# Minibinder design against a thioredoxin domain-containing protein

Target sequence: MNRVLFLLLPFLFLACSREVPNQFSKEALHDVFITTQKKNIEFKEILSKYKGKKILISVWASWCPDCIEALPEEEKLQQEFKDVIYLHLSLDRSFDSWLKGIKRLEVKGEHYLIQSGWKGAFGNFLNLGWIPRYMVINEKGKIVLFKATRPTDKLIKQSLEK

Starting binder: DEVFERLRRYFARDFREIYRRHGRELYAIFRDFARRKRLRFNFAGFLDEFGFDEEYAQIRAFFLRRFRRDRELAAAALAQLERSQ

The two are predicted to dock like this:
């Protein structure tokens, strides 16, 4: 009167899954960014500025080869979806190299510097470990695409079309 | 390919140290190769040092991708690593 229940127990006790967020955390919303005029601005104010529009977020840096190689495909998205805010959030370590990078690479759209870097509140919320990193925010300010790493990811276009 | 595999083994052990010692020369080798081959290359934001492991991982992946594709480039890089060790 012995069943083999012993062999089926070990692997189901720890289901650690992180749900994909649809809203930014309070900490991320209060993270401080820098404008191209070298002024401080909280992330929530950046989002408020573009309220009512879809936003494609690109986290990048001017030193990042994969980010630079992605720019032609990002420009194709900008030509296809003209009523979208193209929001470039940079991990450049200096204001000067950031501005020079924008000019040298002719990166079009809206630009802010992530003052807190990879491991500040914004970066931690994204679980940021690779750039370029894409997110899509809908007209209501909800995150509808939390993570993509290529500008050609079909989920980007699908999120912008909805 | 023997040259690429030797480079891959160098980079697998301690890329941060490889980058500290050789990063500028590796970038220069790649830049000069791109000029000779008339490859489009707009990468003027090279940093001599990084503060995060993620940044080193980005540069490591970039170098290995390029060396895998271009044997002449890989041979020049390997010569640099072995000459300066």
């Amino acid at each position: 009167m012995n069943r083999v229940l012993f062999l089926l127990l070990p692997f189901l006790f720890l289901a650690c899954s992180r749900e994909v967020p649809n809203q930014f955390s309070k900490e991320a919303l209060h993270d401080v960014f820098i404008t191209t005029q070298k002024k401080n601005i909280e992330f929530k104010e950046i989002l408020s500025k573009y309220k009512g529009k879809k936003i494609l977020i690109s986290v990048w840096a001017s030193w990042c080869p994969d980010c630079i190689e992605a720019l032609p495909e990002e420009e194709k998205l900008q030509q296809e979806f003209k009523d979208v805010i193209y929001l470039h959030l940079s991990l450049d370590r200096s204001f000067d190299s950031w501005l020079k990078g924008i000019k040298r690479l002719e990166v079009k759209g809206e630009h802010y510097l992530i003052q807190s870097g990879w491991k500040g509140a914004f970066g931690n919320f994204l679980n940021l470990g690779w750039i370029p990193r894409y997110m899509v925010i809908n007209e209501k300010g909800k995150i509808v695409l939390f993570k993509a790493t290529r500008p050609t990811d079909k989920l980007i276009k699908q999120s912008l079309e909805k | 390919d023997e040259v690429f595999e030797r480079l891959r083994r160098y980079f697998a052990r301690d890329f941060r140290e490889i980058y500290r010692r050789h990063g500028r020369e590796l970038y220069a080798i790649f830049r000069d190769f791109a000029r000779r081959k008339r490859l489009r290359f707009n990468f003027a934001g090279f940093l001599d040092e990084f503060g995060f492991d993620e940044e080193y991982a980005q540069i490591r992946a970039f170098f290995l991708r390029r060396f895998r594709r271009d044997r002449e480039l890989a041979a020049a890089a390997l010569a640099q690593l072995e000459r300066s060790q």

All structures and binding outcomes described here were predicted by computation, not measured.

Variant 1. The binder mutations L47I and E55S were predicted to weaken binding greatly. Loop residue L47 had packed on target W63, but isoleucine made no steady contact. In helix 3, serine still touched W63 but lost the glutamate's packing and hydrogen bond with target W118, probably for lack of reach. The starting design remained the incumbent.

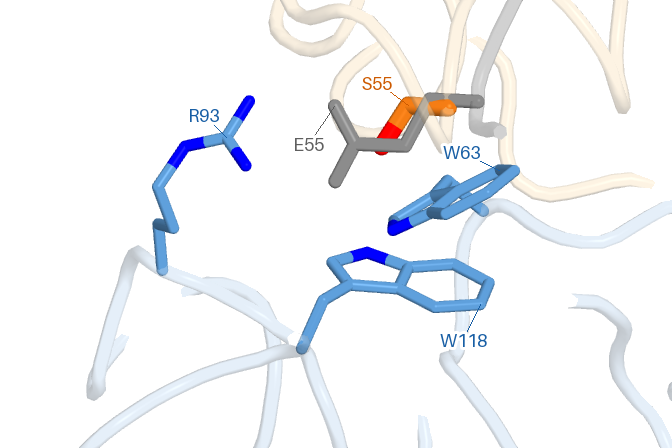
E55S near target W63, R93 and W118, with the old side chain gray, the new one orange and target residues blue. Each close-up shows one of several predicted models, with close polar atoms joined by dashes; the text counts only contacts that most of the models share.

Variant 2. With F50K and R65F, the modelled interaction got much weaker, and the pair was dropped. No reliable pose emerged. Loop residue F50 had packed on target W63, and R65 in helix 3 had formed a salt bridge with target D66. Losing either the aromatic ring or the positive charge could have been responsible.

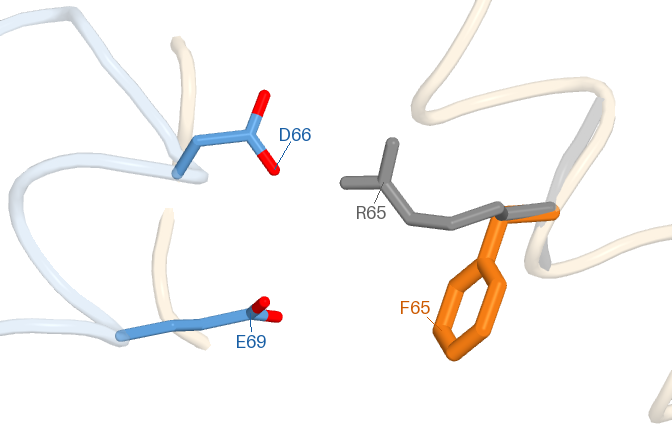
R65F overlaid on the earlier pose, near target D66 and E69.

Variant 3. A44H with Q58N was predicted to impair binding severely and was not kept. The binder could not be placed with confidence. Loop residue A44 had only grazed target R104, whereas Q58 in helix 3 had packed on target W63, W130 and I131 and hydrogen-bonded to the I131 backbone. Asparagine, one carbon shorter, may not have reached that backbone.

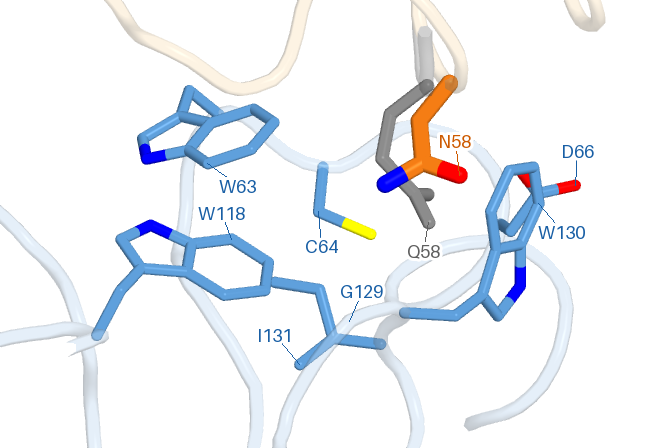
Q58N overlaid on the earlier pose, near target W63, W130 and I131.

Variant 4. The loop mutations L47K and G51D left predicted binding about the same, so the incumbent stood. Lysine kept the leucine's packing on target W63, presumably through its hydrocarbon stem. Glycine had scarcely met target R93, while aspartate packed against it and formed a salt bridge. The contacts did not explain why this brought no net gain.

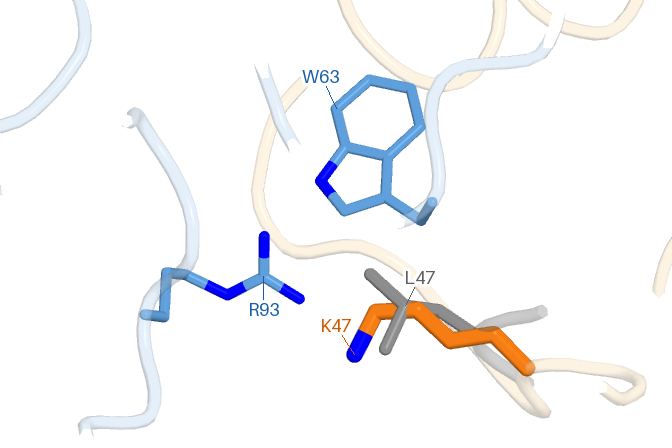
L47K near target W63 and R93.

Variant 5. The design carrying N42F and Q58E was predicted to bind far more weakly and was discarded. Its pose was uncertain. Loop residue N42 had only brushed target I68, R104 and L105. Glutamate matches glutamine in size but lacks the amide hydrogens that Q58 probably offered to the backbone of target I131.

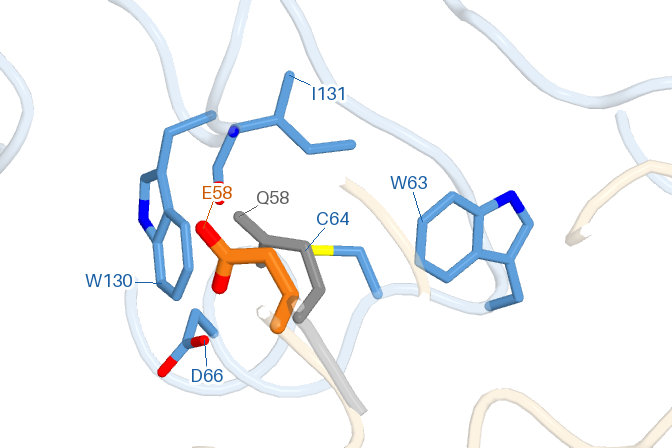
Q58E overlaid on the earlier pose, near target W63, W130 and I131.

Variant 6. G45A and F62Y were predicted to strengthen binding, and this design became the incumbent. Position 45 in the loop went from marginal contact to no steady contact. In helix 3, tyrosine kept the phenylalanine's packing on target P65 and added packing and a hydrogen bond with target E69. The new hydroxyl was a plausible cause, although alanine may have stiffened the loop.

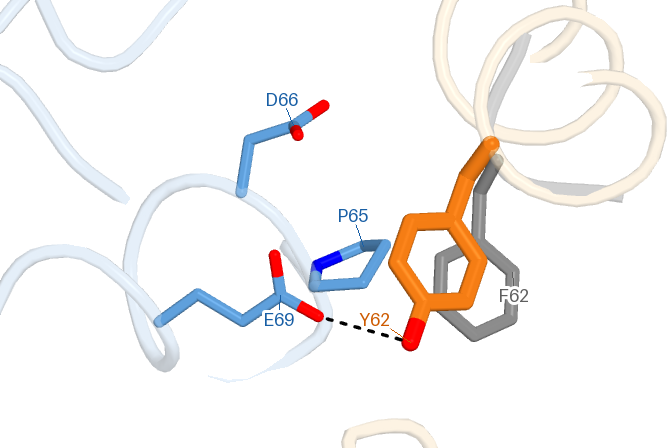
F62Y near target P65, D66 and E69.

Variant 7. F50V with I59L made the modelled interaction weaker and was set aside. Valine gave up the phenylalanine's packing on target W63 and barely reached target R93. In helix 3, leucine retained target P65 but also lost W63. Binder F52 and E55 gained contacts with R93, which apparently did not compensate for leaving the tryptophan less covered.

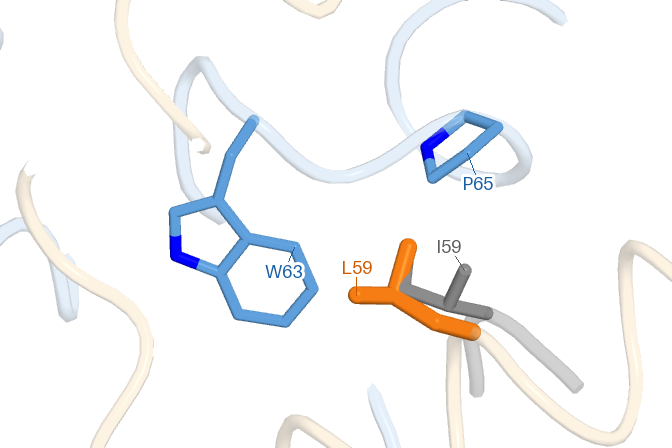
I59L near target W63 and P65.

Variant 8. F52W and A61S were predicted to impair binding sharply, leaving the incumbent in place. Loop residue F52 had packed on target W118 and K119, but tryptophan only grazed target R93, and binder F50 lost target W63. Position 61 in helix 3 packed on target W130 both before and after. The larger ring at 52 may have displaced the loop.

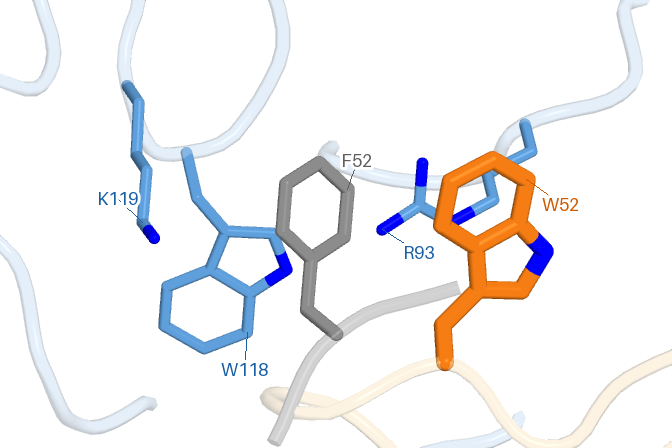
F52W near target R93, W118 and K119.

Variant 9. After E54D and A57M, both in helix 3, the binder was predicted to bind much more weakly, and neither was retained. No dependable pose was found. E54 had packed on target W118 and G129 and formed a salt bridge with target K119, which the shorter aspartate might have struggled to maintain. Methionine added bulk where alanine had lightly touched target W130.

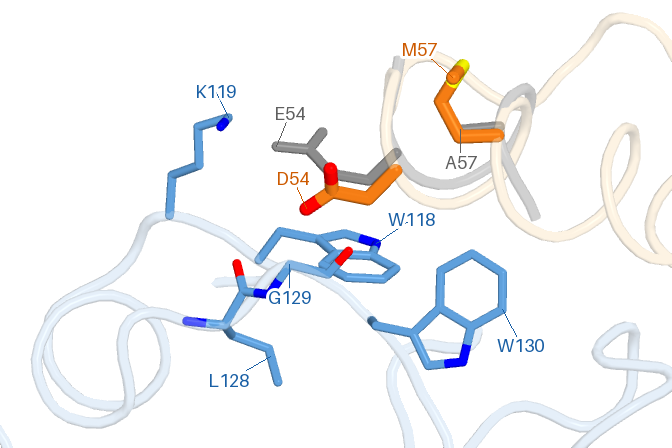
E54D and A57M overlaid on the earlier pose, near target W118, K119, G129 and W130.

Variant 10. N42K with A61S was predicted to improve binding, and both were carried forward. Asparagine had barely met target I68, whereas the longer lysine packed on target L105. Its neighbor F43 gained a backbone hydrogen bond to target R104, while binder E54 lost target G129. S61 again kept the alanine's packing on target W130, suggesting that the gain came from the loop.

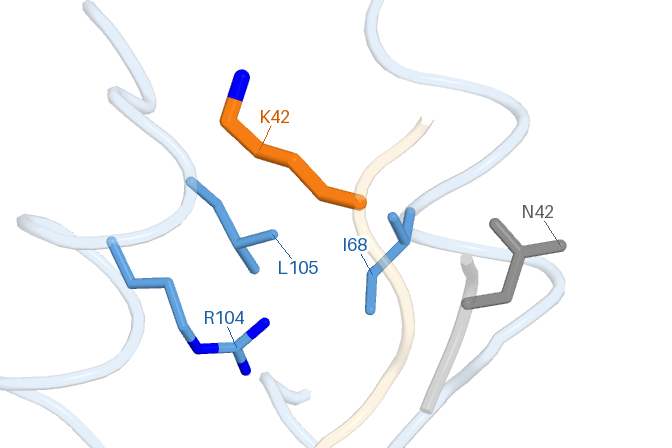
N42K near target I68, R104 and L105, with the old binder overlaid on the new pose.

Variant 11. With A44L and A45P in the loop, the modelled interaction got stronger, giving a new incumbent. A44 had by now been packing on target W63 and P65, and leucine extended this to target C64 and I68, apparently filling a hydrophobic patch. Proline, like alanine, only skimmed target R104, so any benefit from it probably came from restraining the backbone.

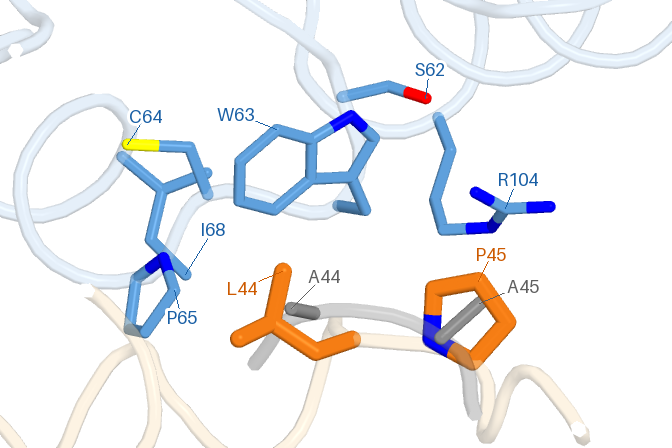
A44L and A45P near target W63, C64, P65, I68 and R104.

Variant 12. F41Y and P45D were predicted to weaken binding substantially and were rejected. Loop residue F41 had packed on target P65, but neither new residue held a steady contact. Binder R40 also lost its packing on target I68 and P72 and its hydrogen bond to the I68 backbone. Either the added hydroxyl or the loss of proline may have rearranged the loop.

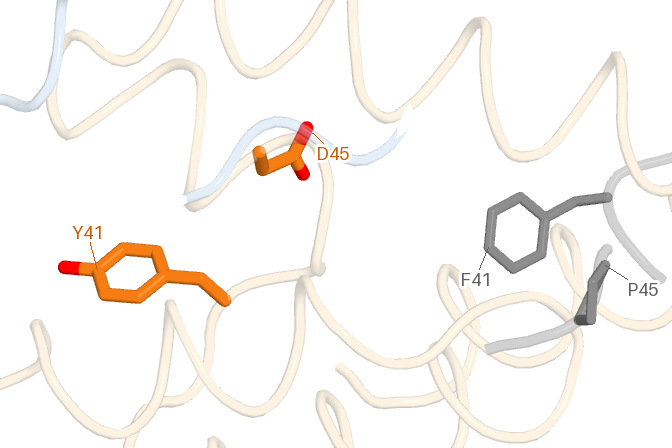
P45D and F41Y, with the old binder overlaid on the new pose and no target residue close enough to draw.

Variant 13. L44M with F50E left the modelled interaction far weaker, and the incumbent stayed. Methionine kept target P65 and I68 but lost target W63 and C64. Glutamate also left W63, making a backbone hydrogen bond to target R93 instead, and binder R40 again lost its contacts. As in variant 7, trading W63 packing for R93 contacts appeared to be a poor exchange.

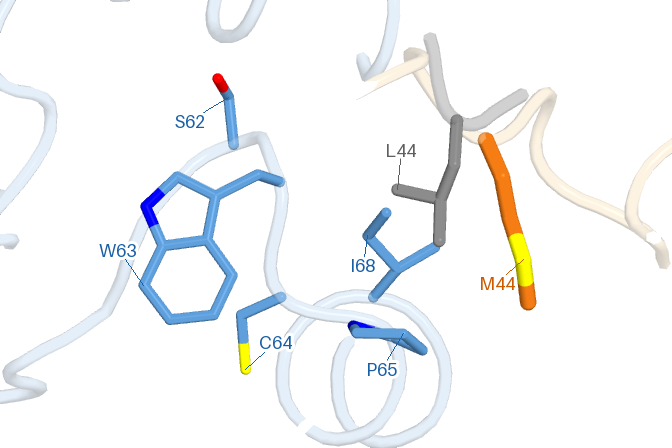
L44M near target W63, C64, P65 and I68.

Variant 14. Q58E and Y62G were predicted to impair binding heavily and went no further. The pose could not be trusted. The glutamine's amide beside target I131 was replaced again, and so was the tyrosine that had engaged target P65 and E69. Glycine offers no side chain for packing and may also have destabilized helix 3.

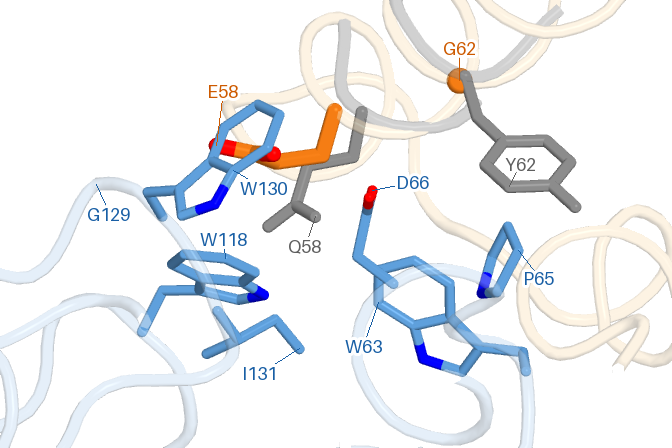
Q58E and Y62G overlaid on the earlier pose, near target P65, W130 and I131.

Variant 15. The binder with F43I and E55D was predicted to bind far more weakly and was not adopted. Its placement was unreliable. Loop residue F43 had packed on target L105, and E55 had packed on target W63 and W118 and hydrogen-bonded to the latter. Aspartate kept the charge, so together with variant 1 this hinted that length mattered at 55, although neither mutation was tested alone.

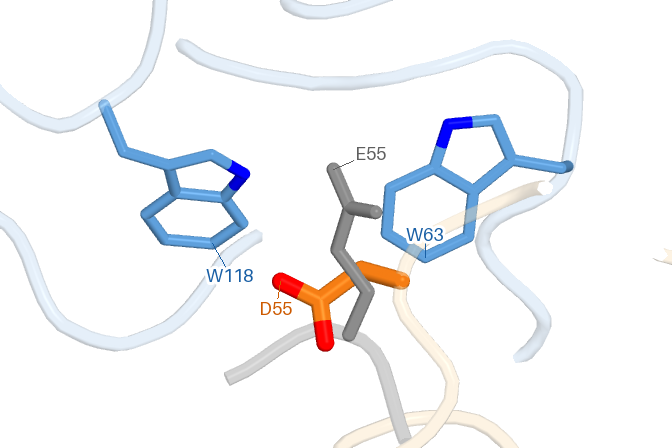
E55D near target W63 and W118.

Variant 16. E54G with Y62T was predicted to weaken binding markedly, and the incumbent was unchanged. No convincing pose resulted. Glycine removed the side chain that had engaged target W118 and K119. Threonine kept a hydroxyl, but was probably too short to cover target P65 and reach target E69 as tyrosine had.

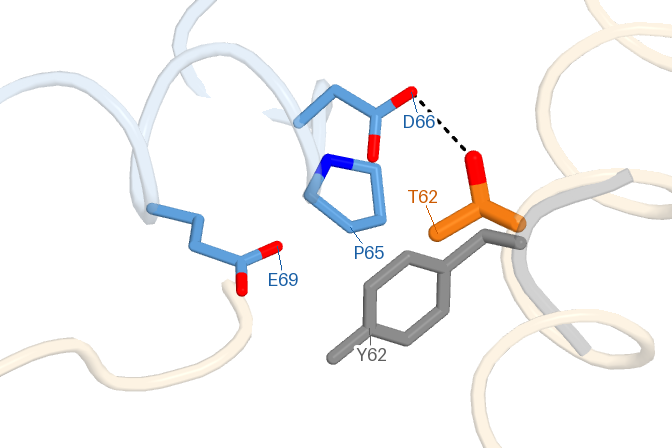
Y62T near target P65, D66 and E69.

Variant 17. With F52D and E54P, the modelled interaction became much weaker, and both were discarded. Aspartate lost the phenylalanine's packing on target W118. Proline still packed on W118 but could not preserve the salt bridge with target K119. Binder R40 also lost its contacts, suggesting a wider shift that a new salt bridge between binder E55 and target R93 did not offset.

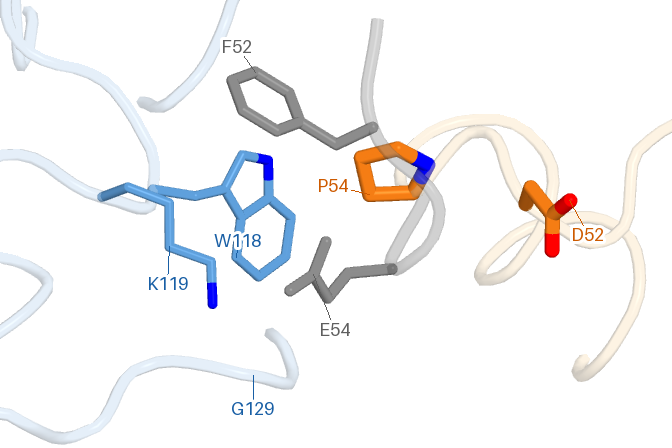
E54P and F52D near target W118, K119 and G129.

Variant 18. R40A and L44R were predicted to impair binding greatly and were not kept. Alanine lost the arginine's hold on target I68 and P72. R44 left the hydrophobic patch that leucine had occupied and lay against target R104, where like charges probably repelled. Binder F41 and L47 also lost target P65 and W63, respectively.

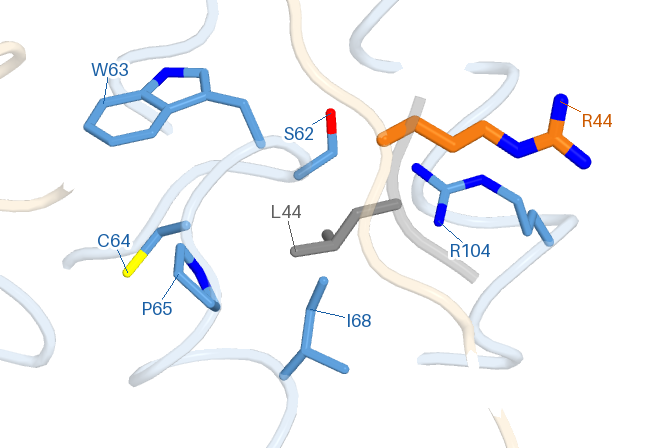
L44R near target W63, P65, I68 and R104.

The best design overall was variant 11, which differed from the start by N42K, A44L, G45P, A61S and F62Y. It was predicted to bind far more tightly than the starting binder, with a confidently modelled interface.

Final binder: DEVFERLRRYFARDFREIYRRHGRELYAIFRDFARRKRLRFKFLPFLDEFGFDEEYAQIRSYFLRRFRRDRELAAAALAQLERSQ

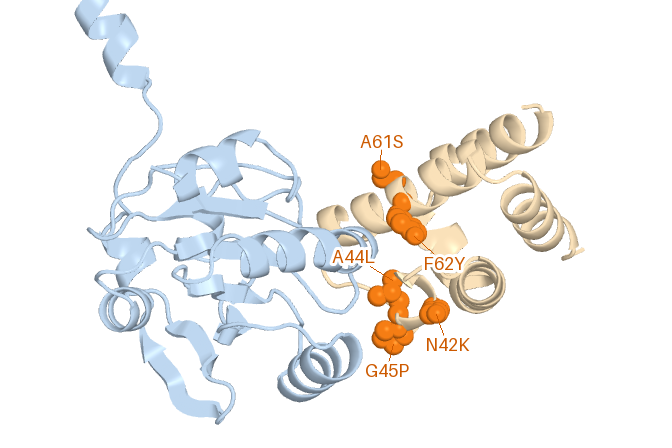
The final complex, with the target pale blue, the binder pale orange and side chains that differ from the start as orange spheres.

Because mutations came in pairs, preferences at single positions remain inferences. The predictions favored hydrophobic cover over target W63 and P65, supplied by binder F41, L44, L47, F50 and I59, with leucine at 44 also reaching target C64 and I68. In the same loop, they favored R40 against target I68 and P72, F43 on target L105, F52 on target W118 and proline at 45.

Along helix 3, the predictions favored side chains that could both pack and make a polar contact: glutamate at 54 for target W118 and K119, glutamate at 55 for target W63 and W118, glutamine at 58 for target W130 and the I131 backbone, and tyrosine at 62 for target P65 and E69. Binder R65 supplied a positive partner for target D66. The predictions disfavored shortening these side chains, an acid at 58, replacing the phenylalanines at 50 and 52, arginine at 44 beside target R104, and giving up tryptophan packing for contacts with target R93.